# Side-chain swaps in a nanobody against a SnoaL-like protein

The target is a SnoaL-like domain-containing protein from Actinomycetes.

Target sequence: MSEFATPRAVFQRLIDGVTARRPDGLPQLYAEDAVVVHPFAHPASRLEGREALRAHFARLETLPVEMKARNVVVHQTADPEVIVAEFEYAGRNTETGRDFVVPNVFVMRVRGGRIVESRDYAHHQAFEEAMA

Starting nanobody, numbered sequentially along the chain: EVQLLESGGGEVQPGGSLRLSCAASGFTGSVYAMSWYRQAPGKQREWVSVILDDGSTYYAESVKGRFTISRDNAKNTLYLQMSSLRAEDTAVYYCVRHNSTLEGGQTVVRPYWGQGTLVTVKP

Every structure and binding effect described here is predicted by computation, not measured.

## Tyrosine in place of Asp53, histidine in place of Val109

Predicted affinity decreases sharply from that of the starting nanobody, which remains the reference, or best design so far. In the reference, Asp53 in CDR2 forms a salt bridge with target Arg59, while Val109 in CDR3 lies against target Leu47 and makes backbone hydrogen bonds to Arg46 and Glu48. The variant has no reliable pose, so a lost charge pair and crowding by histidine are only possible causes.

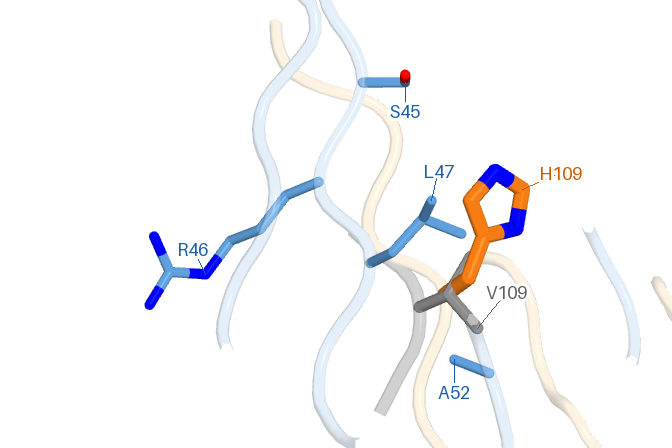
Histidine in place of Val109 near target Ser45, Arg46, Leu47 and Ala52, with the old side chain gray, the new one orange and target residues blue. Throughout, dashed lines are the polar contacts of just the one model drawn; the description keeps to bonds found in a majority of the models.

## Phenylalanine in place of Thr107, glutamate in place of Val109

This variant is a far poorer predicted binder than the reference. Thr107 and Val109 normally pair their backbones with target Ala44, Arg46 and Glu48, much like a neighbouring β-strand. No dependable complex emerges after the swaps. A bulky ring may disturb that pairing, or a carboxylate may be costly beside the target's nonpolar Leu47.

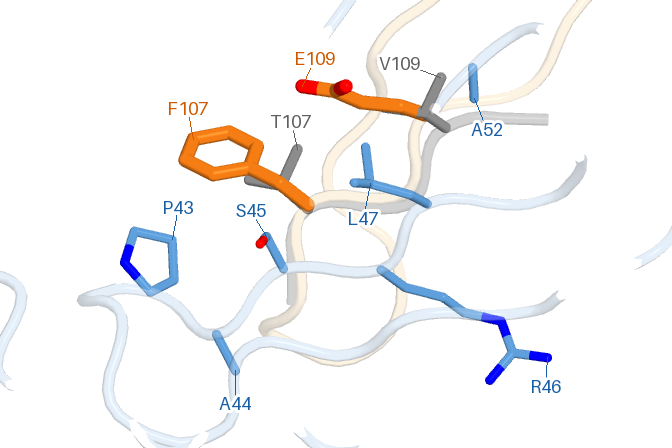
Phenylalanine in place of Thr107 and glutamate in place of Val109, with target Pro43 through Leu47 and Ala52.

## Arginine in place of His98, aspartate in place of Thr107

Together these swaps are expected to reduce affinity greatly. In the reference, CDR3 rests His98 on Glu51 and Ala52 of the target helix, and Thr107 on target Ser45. Arginine might seem a partner for Glu51, but the variant cannot be placed with confidence. Arginine may be too long here, or aspartate, a poor strand former, may loosen the backbone pairing.

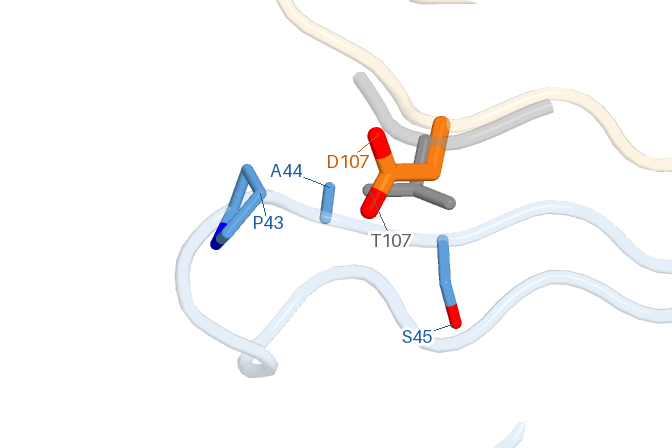
Aspartate in place of Thr107, beside target Pro43, Ala44 and Ser45.

## Leucine in place of Thr107, aspartate in place of Val109

The variant ranks worse, and the reference stands. The nanobody adopts a different pose in which both positions leave the target strand: Leu107 meets target His56, Arg59 and Leu63, and Asp109 forms a salt bridge with Arg59. These new contacts apparently do not repay the loss of the original backbone hydrogen bonds.

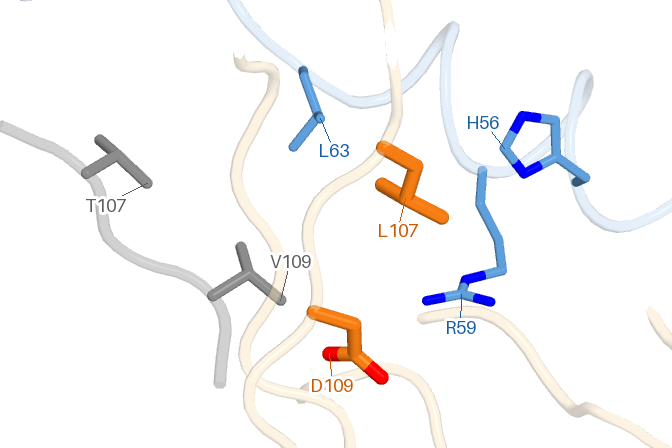
Leucine in place of Thr107 and aspartate in place of Val109 near target His56, Arg59 and Leu63, with the old binder overlaid on the new pose.

## Valine in place of Tyr32, tyrosine in place of Val109

This pair is predicted to diminish binding substantially. Tyr32 in CDR1 covers target Leu47, Ala55 and Arg59, whereas valine keeps only the backbone hydrogen bond to Arg59. Tyr109 preserves the strand pairing and adds target Ser45, but binder Arg110 and Pro111 lose their packing against Glu48, and binder Leu52 loses Ala55. A ring gained at the strand seems no substitute for the one removed from the helix.

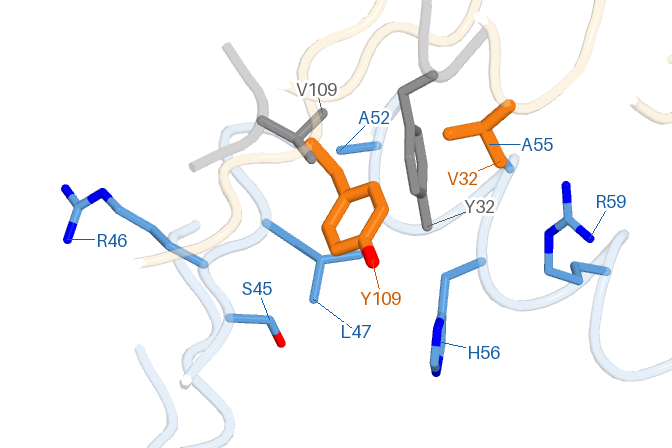
Valine in place of Tyr32 and tyrosine in place of Val109, with target residues including Ser45, Leu47, Ala55 and Arg59.

## Leucine in place of Thr107, aspartate in place of Val108

A large decrease in predicted affinity follows. The reference's Val108 sits between the two backbone-paired CDR3 residues and leans on target Arg46. Aspartate could in principle attract that arginine, yet no trustworthy pose results. Both swaps remove β-branched side chains, which favor an extended backbone, so the segment may hold its shape less well.

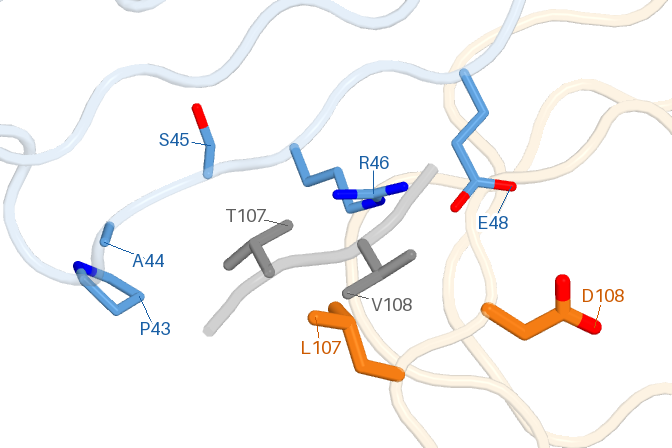
Leucine in place of Thr107 and aspartate in place of Val108, overlaid on the earlier pose beside target Pro43 through Arg46 and Glu48.

## Methionine in place of Tyr32, aspartate in place of Gln106

Against the reference, this variant ranks far worse. Gln106 in CDR3 originally runs along target Ala44, Ser45 and Arg46, and Tyr32 spans the target's strand and helix. The new binding geometry is uncertain. Flexible methionine may fill the ring's space poorly, and aspartate may be too short to follow glutamine's path.

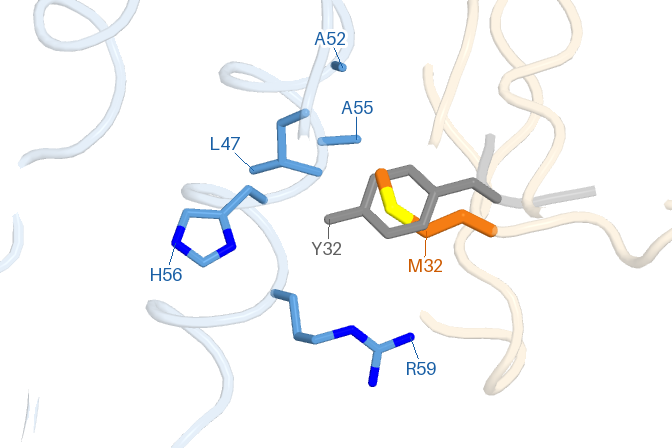
Methionine in place of Tyr32, among target Leu47, Ala52, Ala55, His56 and Arg59.

## Leucine in place of Tyr58, glutamate in place of Gln106

Predicted affinity increases, and this variant becomes the reference. Leu58 in CDR2 keeps tyrosine's contact with target Ala58 and also reaches Glu61. Glu106 touches target Ala44, Ser45 and Arg46 just as glutamine does. Its negative charge may suit Arg46, although no salt bridge appears, and either swap could account for the gain.

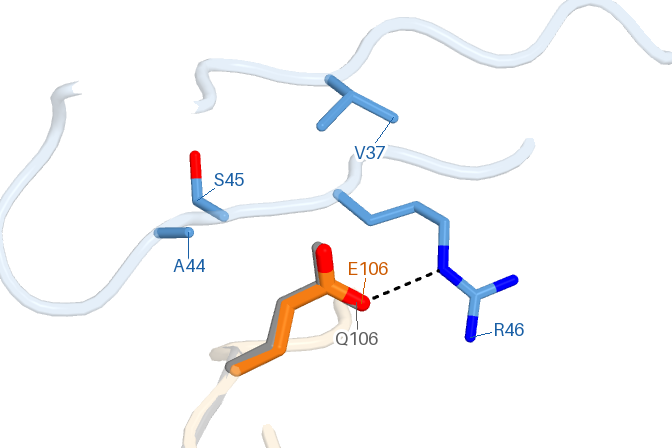
Glutamate in place of Gln106, with target Val37, Ala44, Ser45 and Arg46.

## Phenylalanine in place of both Tyr32 and Ala33

The result is a much poorer predicted binder than the new reference. There, Tyr32 contacts target Leu47, Ala55, His56 and Arg59, while its CDR1 neighbour Ala33 only grazes Ala55. The variant gives no reliable pose to inspect. A large ring at position 33 could collide with the helix, though the missing tyrosine hydroxyl may also matter.

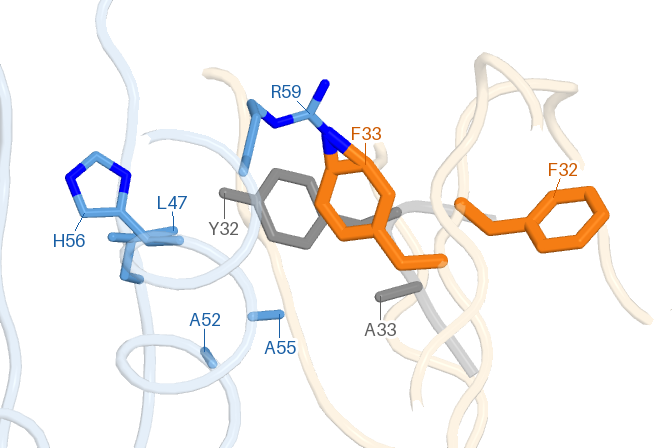
Phenylalanine in place of Tyr32 and Ala33, facing target Leu47, Ala52, Ala55, His56 and Arg59.

## Leucine in place of Tyr32, glutamine in place of His98

These swaps are expected to reduce affinity. Where histidine simply rests on target Glu51 and Ala52, Gln98 hydrogen-bonds to their backbone, and binder Tyr37, Val108 and Val109 gain contacts too. Leu32, however, merely brushes target Arg59. Losing tyrosine's broad coverage of the helix plausibly outweighs the additions.

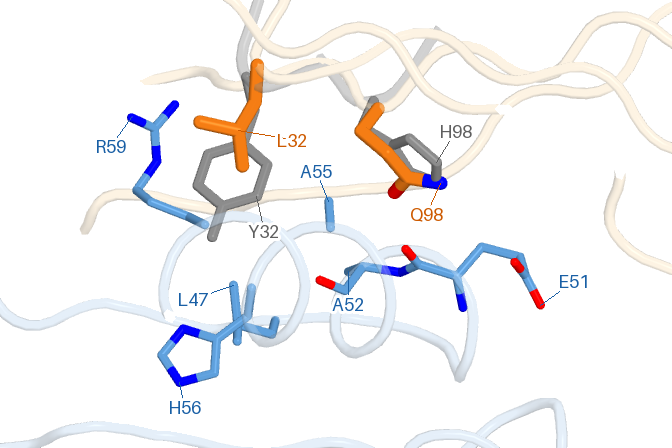
Leucine in place of Tyr32 and glutamine in place of His98, with target residues including Glu51, Ala52 and Arg59.

## Isoleucine in place of both Thr107 and Val109

The pair is predicted to boost binding, and both swaps enter the reference. The backbone pairing survives: Ile107 touches target Pro43 as well as Ser45, and Ile109 stays against Leu47. Isoleucine probably suits this segment by adding nonpolar surface while retaining β-branching. Among other shifts, binder Tyr32 gains a hydrogen bond to target Arg59, while binder Leu102 gives up Pro43.

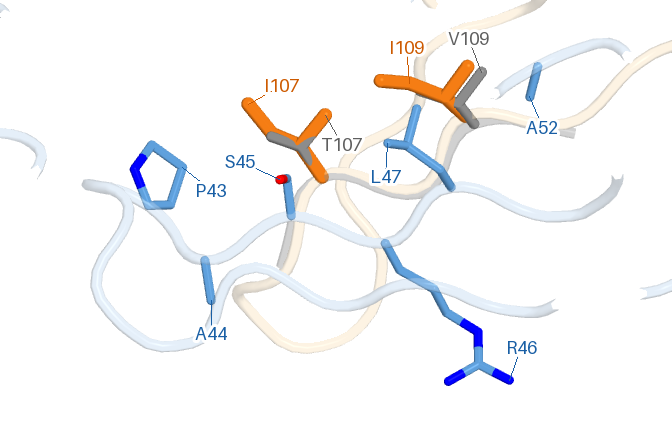
Isoleucine in place of Thr107 and Val109, along target Pro43 through Leu47 and Ala52.

## Phenylalanine in place of Leu52, aspartate in place of Gly105

This variant ranks worse than the updated reference. Leu52 in CDR2 now contacts only target Arg59, and phenylalanine extends that to Ala55 and Ala58. Asp105 in CDR3, like glycine, hardly reaches target Pro43 and Ala44. Binder Leu58 gains target Thr62, but Tyr32 loses its added hydrogen bond to Arg59 and Glu106 loses Ser45, suggesting that the extra bulk unsettles neighbouring contacts.

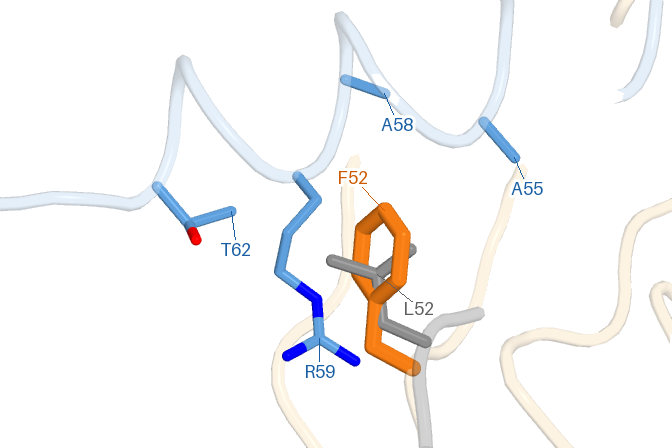
Phenylalanine in place of Leu52, beside target Ala55, Ala58, Arg59 and Thr62.

## Aspartate in place of Tyr32, valine in place of Ile107

Predicted affinity decreases with these swaps. Val107 keeps isoleucine's contacts with target Pro43 and Ser45, along with the backbone pairing. Asp32 gains a salt bridge to target Arg59 but gives up tyrosine's packing across Ala55, His56 and Arg59. The missing ring is the likelier cause, although the smaller valine may contribute.

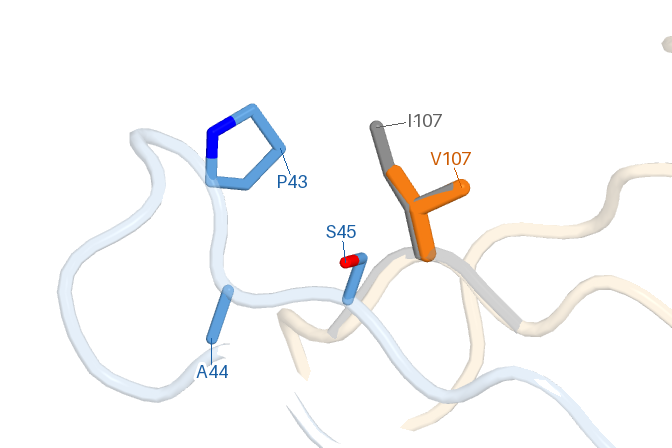
Valine in place of Ile107, next to target Pro43, Ala44 and Ser45.

## Serine in place of Asp53, alanine in place of Gly105

Binding is predicted to diminish greatly. Ser53 offers target Arg59 a neutral hydrogen bond instead of a salt bridge, while Ala105 remains at the fringe of target Pro43 and Ala44. Contacts elsewhere are both gained and lost. The charge pair probably matters, but replacing glycine could also strain the CDR3 loop.

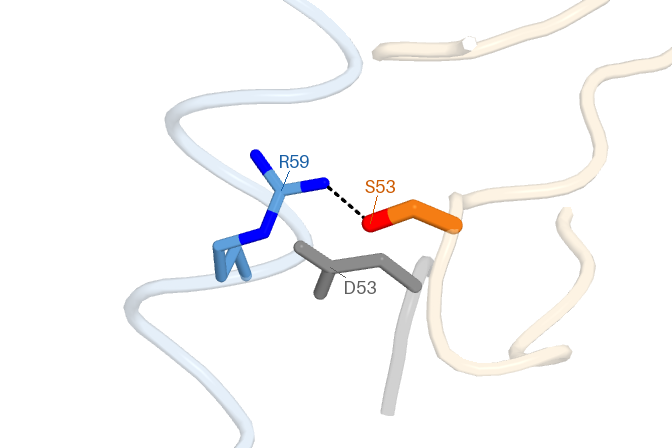
Serine in place of Asp53, with target Arg59.

## Threonine in place of Ser56, leucine in place of Pro111

This combination ranks far worse than the reference. Thr56 in CDR2 turns a glancing contact with target Thr62 into a closer one. Leu111 in CDR3 lies against target Glu51 and Ala52, where proline only skims Glu48. Meanwhile, binder Leu58 loses target Glu61 and binder Val108 loses Glu48. These contacts do not explain so large a drop; proline's rigidity may help shape the loop.

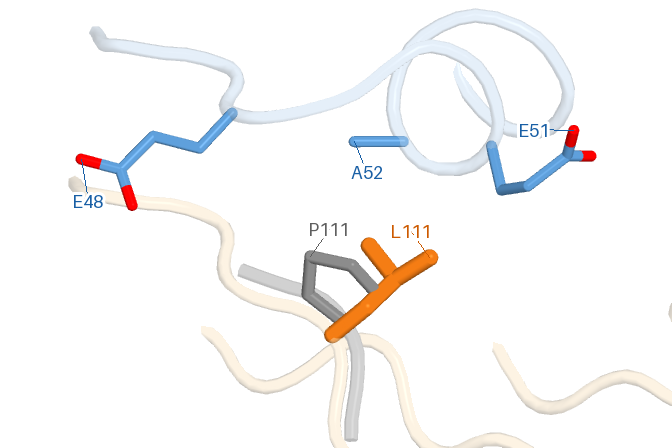
Leucine in place of Pro111, near target Glu48, Glu51 and Ala52.

## Valine in place of His98, alanine in place of Ser100

These CDR3 swaps are expected to enhance affinity, and both are carried forward. Val98 settles on target Ala52, replacing histidine's contacts with Glu51 and Ala55, and binder Pro111 now meets Glu51. A compact nonpolar side chain may fit better against the small alanine. Position 100 has no consistent target contact before or after, though it could act through loop shape.

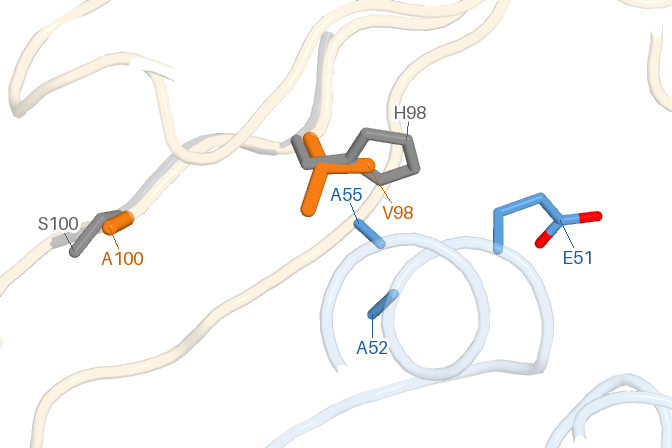
Valine in place of His98 and alanine in place of Ser100, with target Glu51, Ala52 and Ala55.

## The combined swaps

The best design overall carries Leu58, Val98, Ala100, Glu106, Ile107 and Ile109. It is a far better predicted binder than the starting nanobody, and its interface is modelled with confidence.

Final sequence: EVQLLESGGGEVQPGGSLRLSCAASGFTGSVYAMSWYRQAPGKQREWVSVILDDGSTLYAESVKGRFTISRDNAKNTLYLQMSSLRAEDTAVYYCVRVNATLEGGEIVIRPYWGQGTLVTVKP

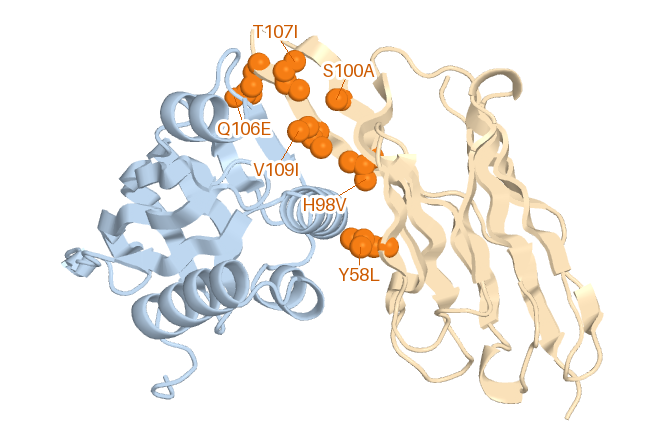
The whole final complex, with the target pale blue, the binder pale orange and side chains that differ from the start as orange spheres.

## What this target wants from a binder

The predictions favor a binder that holds both the target strand around Ser45 to Glu48 and the helix around Glu51 to Arg59. Because every variant carries two swaps, preferences at single positions are inferences.

Along the strand, binder positions 107 and 109 supply backbone hydrogen bonds and do best as β-branched, nonpolar isoleucines, facing target Pro43 and Leu47. Val108 sits between them. On either side, binder Glu106 lies by target Arg46 and binder Arg110 forms a salt bridge with target Glu48.

On the helix, the favored binder keeps Tyr32 across target Ala55, His56 and Arg59, with Asp53 balancing that arginine's charge. Leucines at 52 and 58 cover target Ala58, and a compact valine at 98 meets Ala52. Binder Tyr37, Val96, Pro111 and Trp113 surround target Glu51, while Trp47 rests on target Arg54.

The predictions argue against replacing binder Tyr32, Asp53, Gly105 or Pro111. They also disfavor charged or aromatic residues at 109, leucine, phenylalanine or aspartate at 107, and phenylalanine at 33 or 52. An added contact or salt bridge is not expected to help if it costs the strand pairing or the tyrosine's hold on the helix.